Design review of a helical minibinder against an Alteromonadaceae ferredoxin

The starting design is an 89-residue minibinder that lays two helices against the loops of a ferredoxin from Alteromonadaceae. All structures and binding effects described here are predicted by computation, not measured.

Target sequence: MIYRINIDGKSFNCPEGQTVLIAMTRTGNTFLPVGCCSGGCGVCKVIVLKGDYETKVMSRAKVSIEEEAKGIALACRILPASDLTICRVKA

Starting design: SMALGRRIMGQMDALFERVLDAIQMLMKRGLRDRGQELVDRASDLHGKSFFKLQRMMQDPNVSDRDLRDFFRNMLREADVIEREVRALQ

The two are predicted to dock like this:
């Protein structure tokens, strides 16, 4: 499966099994700041407004359980399960 | 040098991806609280190391020896976490 990811009105393709941040960089896009791949830097913080996804483990210092319940996550830890609509969040 | 700094950055990213994947497996086995503590520690180390390395790469007074020393010290800290992960596997 290949999913369409929209970040702040700009889009790119993300193959199933690939994180949002990696897919963005592999398609040559710079819609989000790129930091560490583990989410420990917190620079790729986003909110998912629409779509289904799973997350790899994330630090609760960067994304609390309450924030995650509202759709906040780190783009380097998001694995899409559908097309996604995403917005940047200040870290 | 920028080349060495970028290589170290890639090695750090690969290391912490492996560490977090291993911790995730422990959490899937039911070690949620212990696993989350390890995630928090590993992610904190990686994030702090990322920012420190980024600053060092931009500092003209930082030598390749300084970069290697930084990486060695970071690996020692990561080894503490890795040993705890292995003990729970």
């Amino acid at each position: 499966m290949i999913y369409r990811i929209n970040i702040d009105g700009k889009s790119f393709n993300c193959p199933e099994g690939q994180t949002v941040l990696i897919a963005m960089t592999r398609t040559g896009n710079t819609f989000l700041p790129v930091g560490c791949c583990s989410g420990g830097c917190g620079v790729c913080k986003v909110i998912v407004l629409k779509g289904d996804y799973e997350t790899k483990v994330m630090s609760r210092a960067k994304v609390s359980i309450e924030e995650e319940a509202k759709g906040i996550a780190l783009a380097c830890r998001i694995l899409p399960a559908s097309d996604l609509t995403i917005c940047r969040v200040k870290a | 040098s920028m080349a060495l700094g970028r290589r170290i950055m890639g090695q750090m990213d690969a290391l912490f991806e492996r560490v977090l994947d291993a911790i995730q497996m422990l959490m899937k086995r039911g070690l949620r609280d212990r696993g989350q503590e390890l995630v928090d520690r590993a992610s904190d180390l990686h994030g702090k190391s990322f920012f420190k390395l980024q600053r060092m790469m931009q500092d003209p007074n930082v030598s390749d020896r300084d970069l290697r020393d930084f990486f060695r010290n970071m690996l020692r800290e990561a080894d503490v976490i890795e040993r705890e992960v292995r003990a729970l596997q």

The site comprises a cysteine- and glycine-rich loop (Gly35 to Val43) and a second stretch (Lys56 to Ala61), with Arg77 nearby. On binder helix 1, Asp13 rests on target Cys37, Glu17 and Asp21 form salt bridges with target Lys56, and Leu20 and Gln24 meet target Val57. On helix 2, Gln36, Val39 and Asp40 line the second stretch, while His46, Phe50 and Phe51 cover the cysteine-rich loop.

Each mutant is built on and compared with the baseline, the best design so far. Substitutions are always in the binder.

Mutant 1. With Gln24 to Met and Phe51 to Leu, predicted affinity falls. Met24 still lies against target Val57 but cannot hydrogen bond to its backbone as glutamine does. Leu51 loses the aromatic ring's contact with target Cys41 and Val43. Either loss could be responsible.

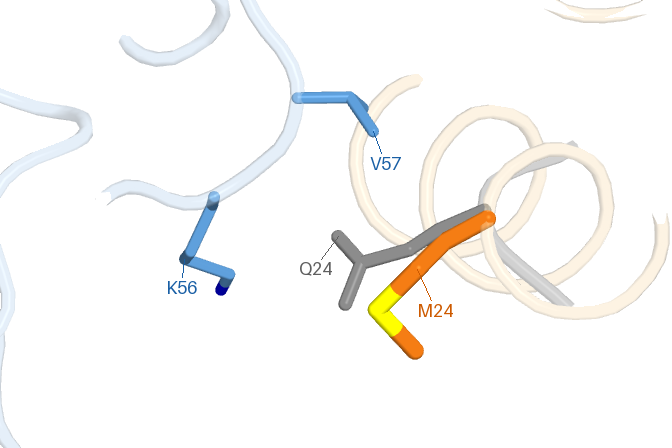
Gln24 to Met beside target Lys56 and Val57, with the old side chain gray, the new one orange and target residues blue. In every panel, a dashed line is a polar contact in that particular model; only those that persist from model to model count as bonds in the text.

Mutant 2. Gln24 to Glu with Ser43 to Ala leaves predicted affinity about level. Glu24 gives up the backbone hydrogen bond to target Val57 while staying in contact, which suggests that bond is dispensable. On helix 2, serine and alanine both only graze target Gly40 and Ser59.

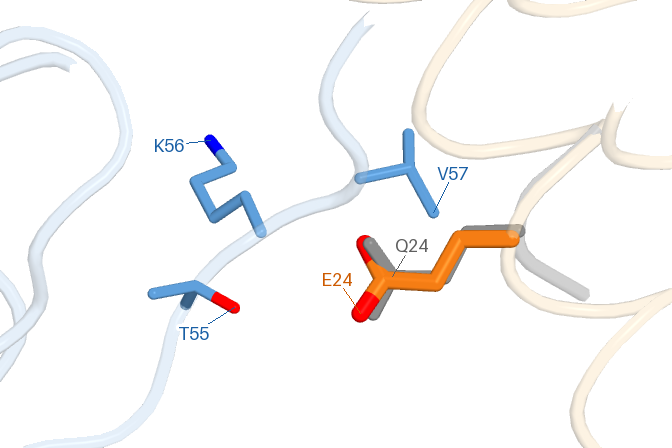
Gln24 to Glu with target Thr55, Lys56 and Val57.

Mutant 3. Asp13 to Asn and Ser43 to Ala make no appreciable difference in silico. Asn13 leaves target Cys37 and only brushes Cys36, and Ala43 stays at the fringe of the target loops. Neither forms a firm new contact, so the starting design remains the baseline.

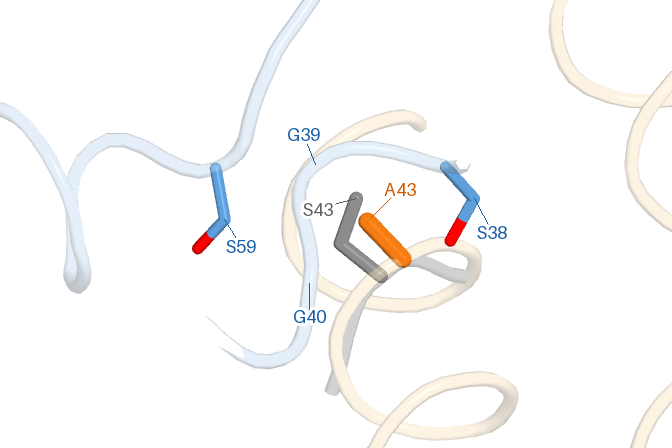
Ser43 to Ala near target Ser38, Gly39, Gly40 and Ser59.

Mutant 4. For His46 to Gln and Gly47 to Pro, the predicted effect is strongly negative. Gln46 keeps contact with target Cys36 and Ser38 but loses histidine's hydrogen bond to Ser38. Pro47 presses on target Gly40 and Cys41, which glycine hardly reaches, and binder Glu17 loses its salt bridge. Proline may distort helix 2 where it meets the loop, though its effect is not isolated.

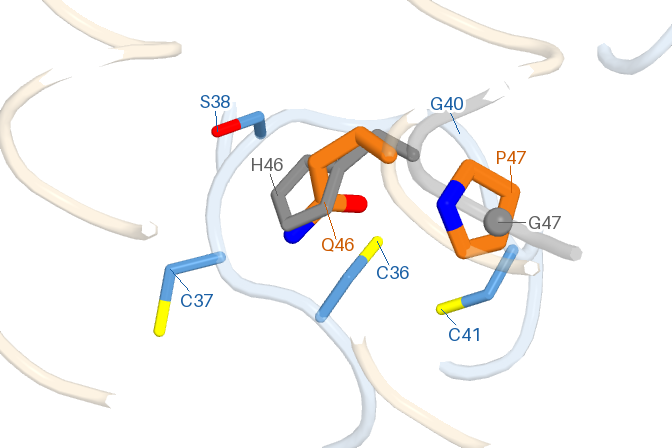
His46 to Gln and Gly47 to Pro against target Cys36 through Cys41.

Mutant 5. Gln24 to Glu with Val39 to Phe ranks about level with the baseline. Glu24 now pairs with target Arg77, and Phe39 extends valine's contact with target Val57 and Met58 to Ser59. Meanwhile, binder Glu17 parts from target Lys56 and binder Leu20 from Val57, so gains and losses may cancel.

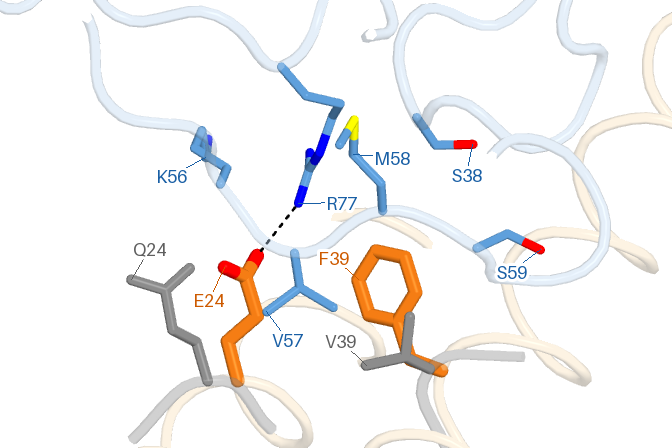
Val39 to Phe and Gln24 to Glu with target Val57, Met58, Ser59 and Arg77.

Mutant 6. Carrying Gln24 to Phe and Phe51 to Ile, this mutant underperforms in silico. Phe24 stays on target Val57 without the hydrogen bond, and Ile51 fails to hold target Cys41 and Val43. Since mutants 2 and 5 tolerate losing that bond, the missing ring at binder position 51 is the likelier cause, here and in mutant 1.

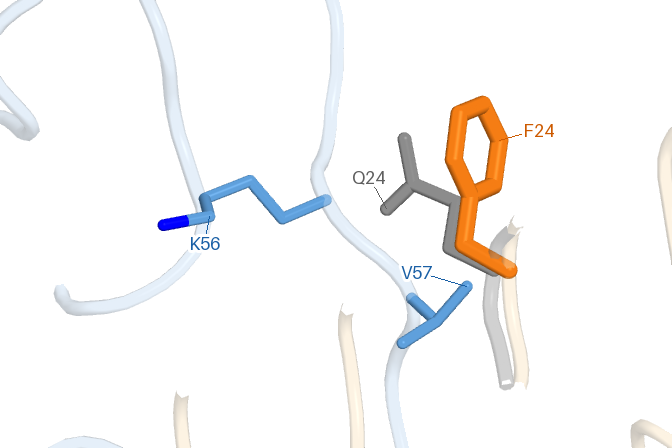
Gln24 to Phe beside target Lys56 and Val57.

Mutant 7. Asp13 to Trp and Phe16 to Leu leave the ranking essentially unchanged. Trp13 keeps contact with target Cys37 and adds hydrogen bonds to its backbone and to Ser38, while Leu16 gives up a faint contact with Ser38. The contacts do not explain why the added bonds bring no net gain.

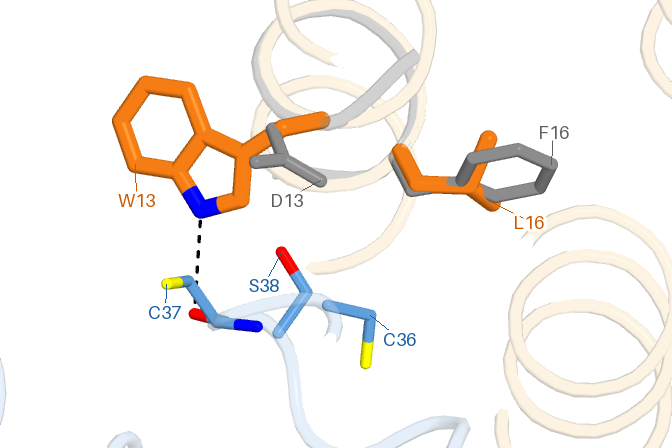
Asp13 to Trp and Phe16 to Leu near target Cys36, Cys37 and Ser38.

Mutant 8. With Gln24 to Glu and His46 to Glu, predicted affinity rises, and both substitutions enter the baseline. Where histidine bonds only to target Ser38, Glu46 hydrogen bonds to the backbone of Ser38 and Gly40, a natural fit for a carboxylate facing a glycine-rich loop's amide groups. Glu24 stays on target Val57, and binder Glu17 loses its salt bridge. Earlier mutants with Glu24 rank level, so Glu46 probably drives the gain.

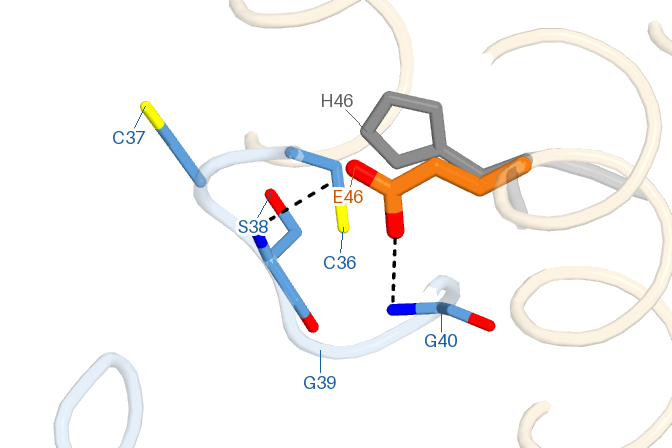
His46 to Glu against target Cys36 through Gly40.

Mutant 9. Ser43 to Asn with Glu46 to Leu ranks lower than the new baseline. Leu46 covers the same target residues as glutamate but cannot hydrogen bond to them. Asn43 gains a bond to the target Ser38 backbone, and binder Asp13 and Glu17 gain polar contacts, yet these apparently do not replace the carboxylate.

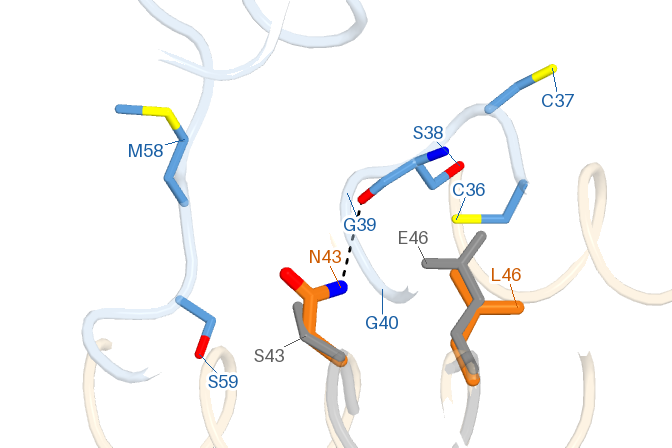
Glu46 to Leu and Ser43 to Asn with target Cys36, Ser38, Gly40 and Ser59.

Mutant 10. The predicted effect of Glu24 to Lys and Glu46 to Asp is negative. The shorter Asp46 still bonds to the target Gly40 backbone but loses Ser38, suggesting that reach matters as well as charge. Lys24 stays on target Val57, though it brings positive charge near Lys56 and could share the blame. Binder Asp21 and Met27 also lose contacts, while Asp13 and Glu17 gain some.

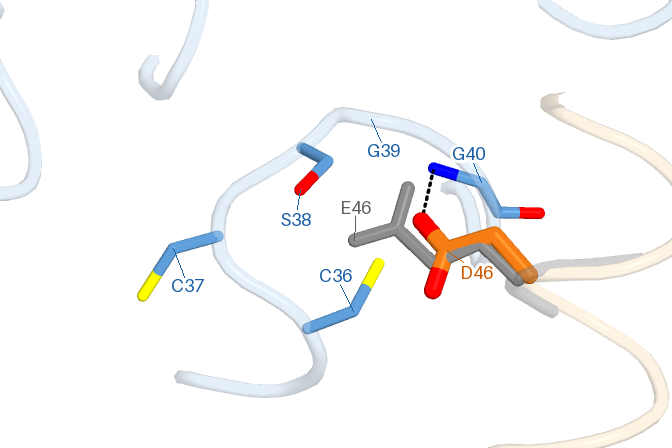
Glu46 to Asp against target Cys36 through Gly40.

Mutant 11. With Gln36 to Tyr and Glu46 to His, predicted affinity falls sharply. The restored histidine touches the cysteine-rich loop without glutamate's hydrogen bonds. Tyr36 bonds to target Arg60 but gives up glutamine's bond to the Met58 backbone. Backbone bonds are thus lost on both target loops, which may outweigh the salt bridges gained by binder Glu17.

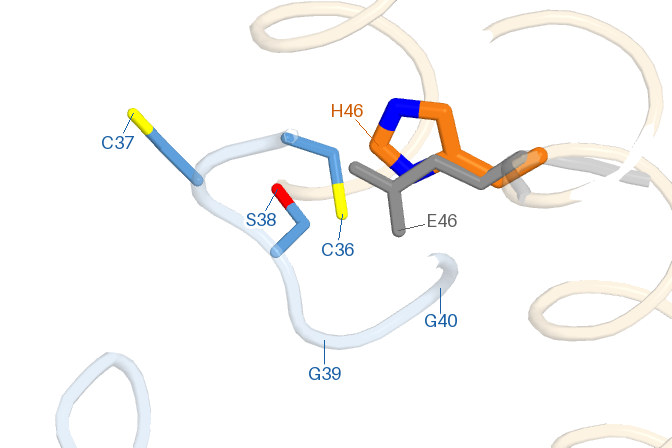
Glu46 to His against target Cys36 through Gly40.

Mutant 12. Glu46 to Val together with Phe50 to Leu ranks far lower. Neither smaller side chain keeps a stable contact, so the hydrogen bonds to target Ser38 and Gly40 disappear along with the ring's cover of Gly35, Cys36 and Cys41. Binder Phe51 also lets go of target Cys41. Helix 2 appears to lose much of its grip on this loop.

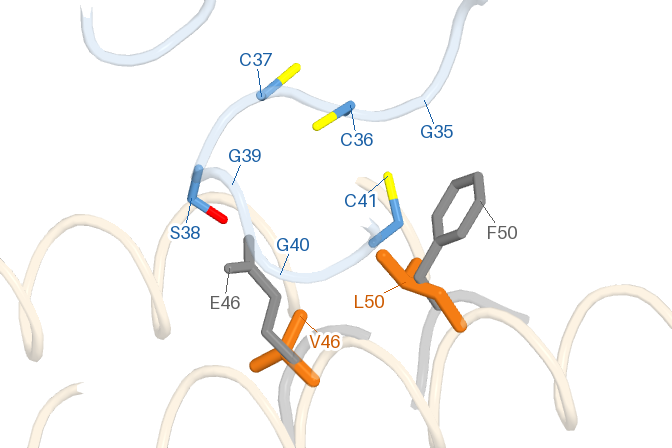
Glu46 to Val and Phe50 to Leu with target Gly35 through Cys41.

Mutant 13. With Asp13 to Asn and Arg18 to Pro, the mutant outperforms in silico and becomes the baseline. Asn13 trades aspartate's contact with target Cys37 for hydrogen bonds to the Cys36 backbone and Ser38. Binder Glu17 now bridges to target Lys56 and Arg77, and Glu46 shifts its Ser38 bond from backbone to side chain. Neither arginine nor proline at 18 engages the target, but proline may reshape helix 1. Asn13 brings no gain in mutant 3, so it may depend on Pro18 or Glu46.

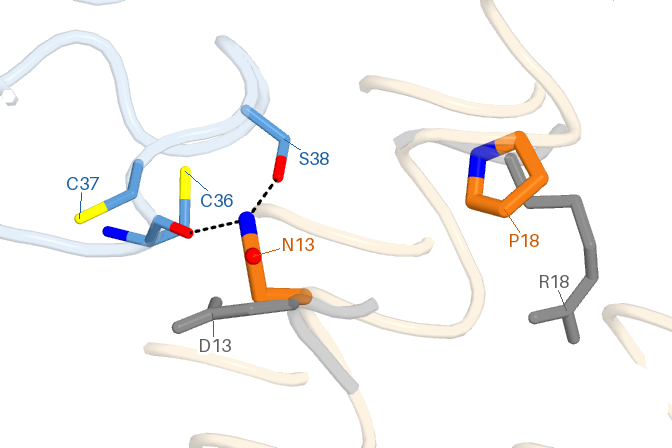
Asp13 to Asn and Arg18 to Pro, with target Cys36, Cys37 and Ser38.

Mutant 14. Asn13 to Asp with Glu46 to Asn lowers predicted affinity. Asp13 returns to target Cys37, bonding to its backbone in place of Cys36 and Ser38. Asn46, shorter than glutamate and uncharged, touches only target Cys36. Both positions let go of target Ser38, a plausible reason for the decline.

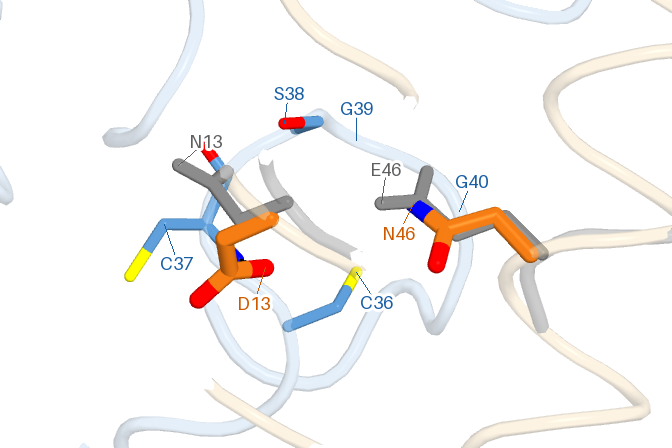
Glu46 to Asn and Asn13 to Asp against target Cys36 through Gly40.

Mutant 15. For Glu17 to Trp and Ser43 to Arg, the predicted effect is heavily negative. No reliable bound arrangement emerges, so new contacts cannot be read. Tryptophan cannot keep glutamate's salt bridges to target Lys56 and Arg77, and arginine may be too bulky for serine's place beside target Gly39, Gly40 and Ser59.

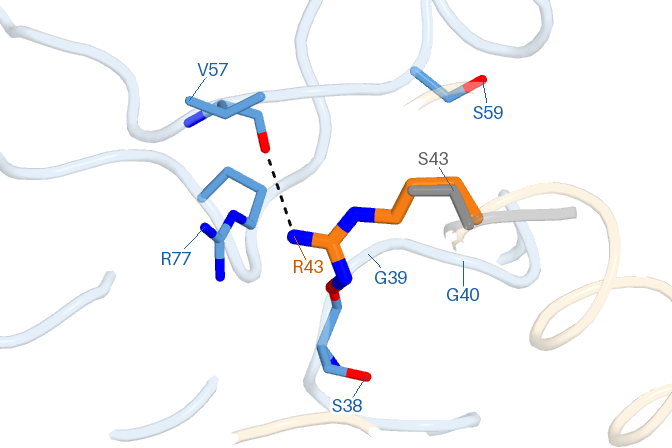
Ser43 to Arg near target Gly39, Gly40 and Ser59.

Mutant 16. Glu17 to Arg with Val39 to Gln underperforms by a wide margin in silico. Again the binder's placement is uncertain. Arg17 would face the like charges of target Lys56 and Arg77, and Gln39 would put a polar group where valine meets target Val57 and Met58. Either could unsettle the complex.

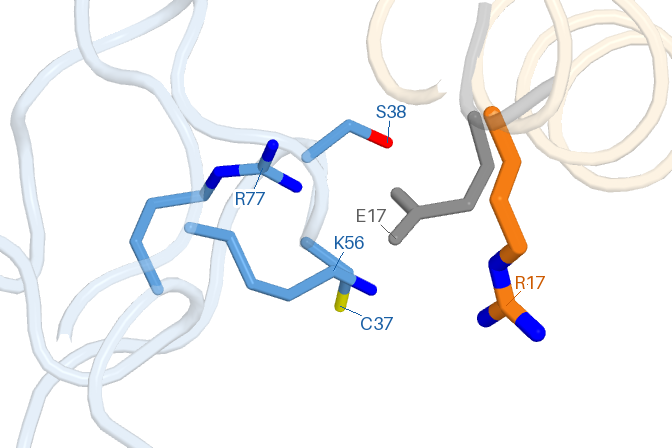
Glu17 to Arg, laid onto the baseline's pose, with target Lys56 and Arg77.

Mutant 17. With Glu17 to Asp and Gln36 to Asp, predicted affinity drops steeply. Asp17 preserves the salt bridges to target Lys56 and Arg77, whereas Asp36 loses both the Met58 backbone bond and the contact with Arg60. Binder Met27 also leaves target Val57. This points toward the loss of Gln36, consistent with mutant 11, though neither mutant isolates it.

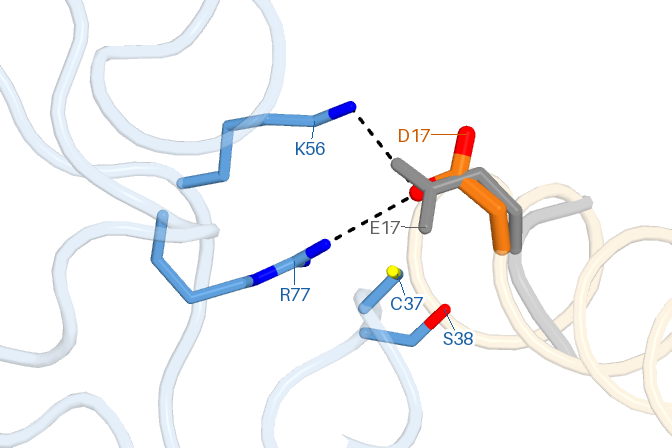
Glu17 to Asp with target Lys56 and Arg77.

Mutant 18. Leu20 to Asp and Glu46 to Ser rank much lower. Asp20 gains a salt bridge to target Arg77 but abandons leucine's contact with Ser38 and Val57. Ser46 bonds to target Ser38 without reaching Cys36 or Gly40. Binder Asn13 and Met27 lose their holds on target Ser38 and Val57, respectively. The new charge pair seems a poor trade for these losses.

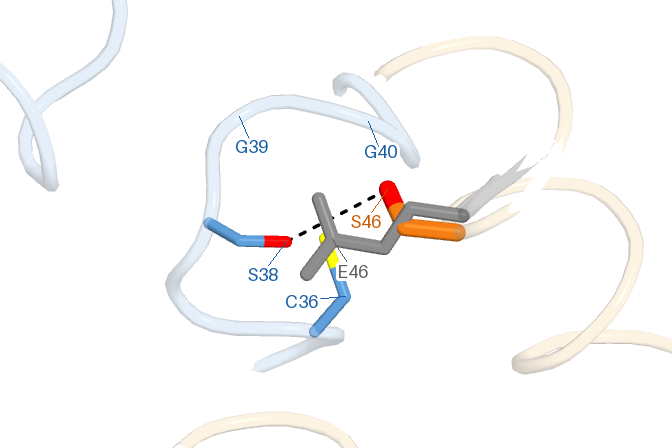
Glu46 to Ser with target Cys36, Ser38, Gly39 and Gly40.

The best design overall is mutant 13, which carries Asp13 to Asn, Arg18 to Pro, Gln24 to Glu and His46 to Glu. It ranks far higher than the start, and its interface is predicted with confidence.

Final design: SMALGRRIMGQMNALFEPVLDAIEMLMKRGLRDRGQELVDRASDLEGKSFFKLQRMMQDPNVSDRDLRDFFRNMLREADVIEREVRALQ

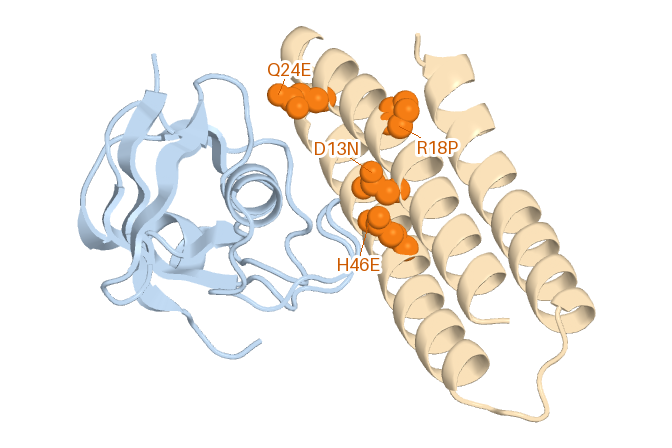
The final complex, with the target pale blue, the binder pale orange and side chains that differ from the start as orange spheres.

At the target's cysteine-rich loop, the predictions favor glutamate at binder position 46, long enough to hydrogen bond to both Ser38 and Gly40. Every mutant that replaces it ranks lower, although each carries a second substitution. They also favor phenylalanines at binder positions 50 and 51 covering target Gly35, Cys36, Cys41 and Val43, and asparagine at 13 alongside Pro18 and Glu46.

On the other side of the site, the predictions favor an acid at binder position 17 facing target Lys56 and Arg77, nonpolar side chains at 20 and 39 against target Val57, and glutamine at 36 reaching the target Met58 backbone. Binder Met27 and Asp40 also contact this stretch but are untested, and Glu24 appears tolerated more than required.

The computed results argue against smaller aliphatic residues in place of the aromatic rings, proline at binder position 47, arginine at 43, a bulky or positive residue at 17, and giving up backbone hydrogen bonds or nonpolar contact for an extra salt bridge. Because all substitutions come in pairs, each preference remains an inference.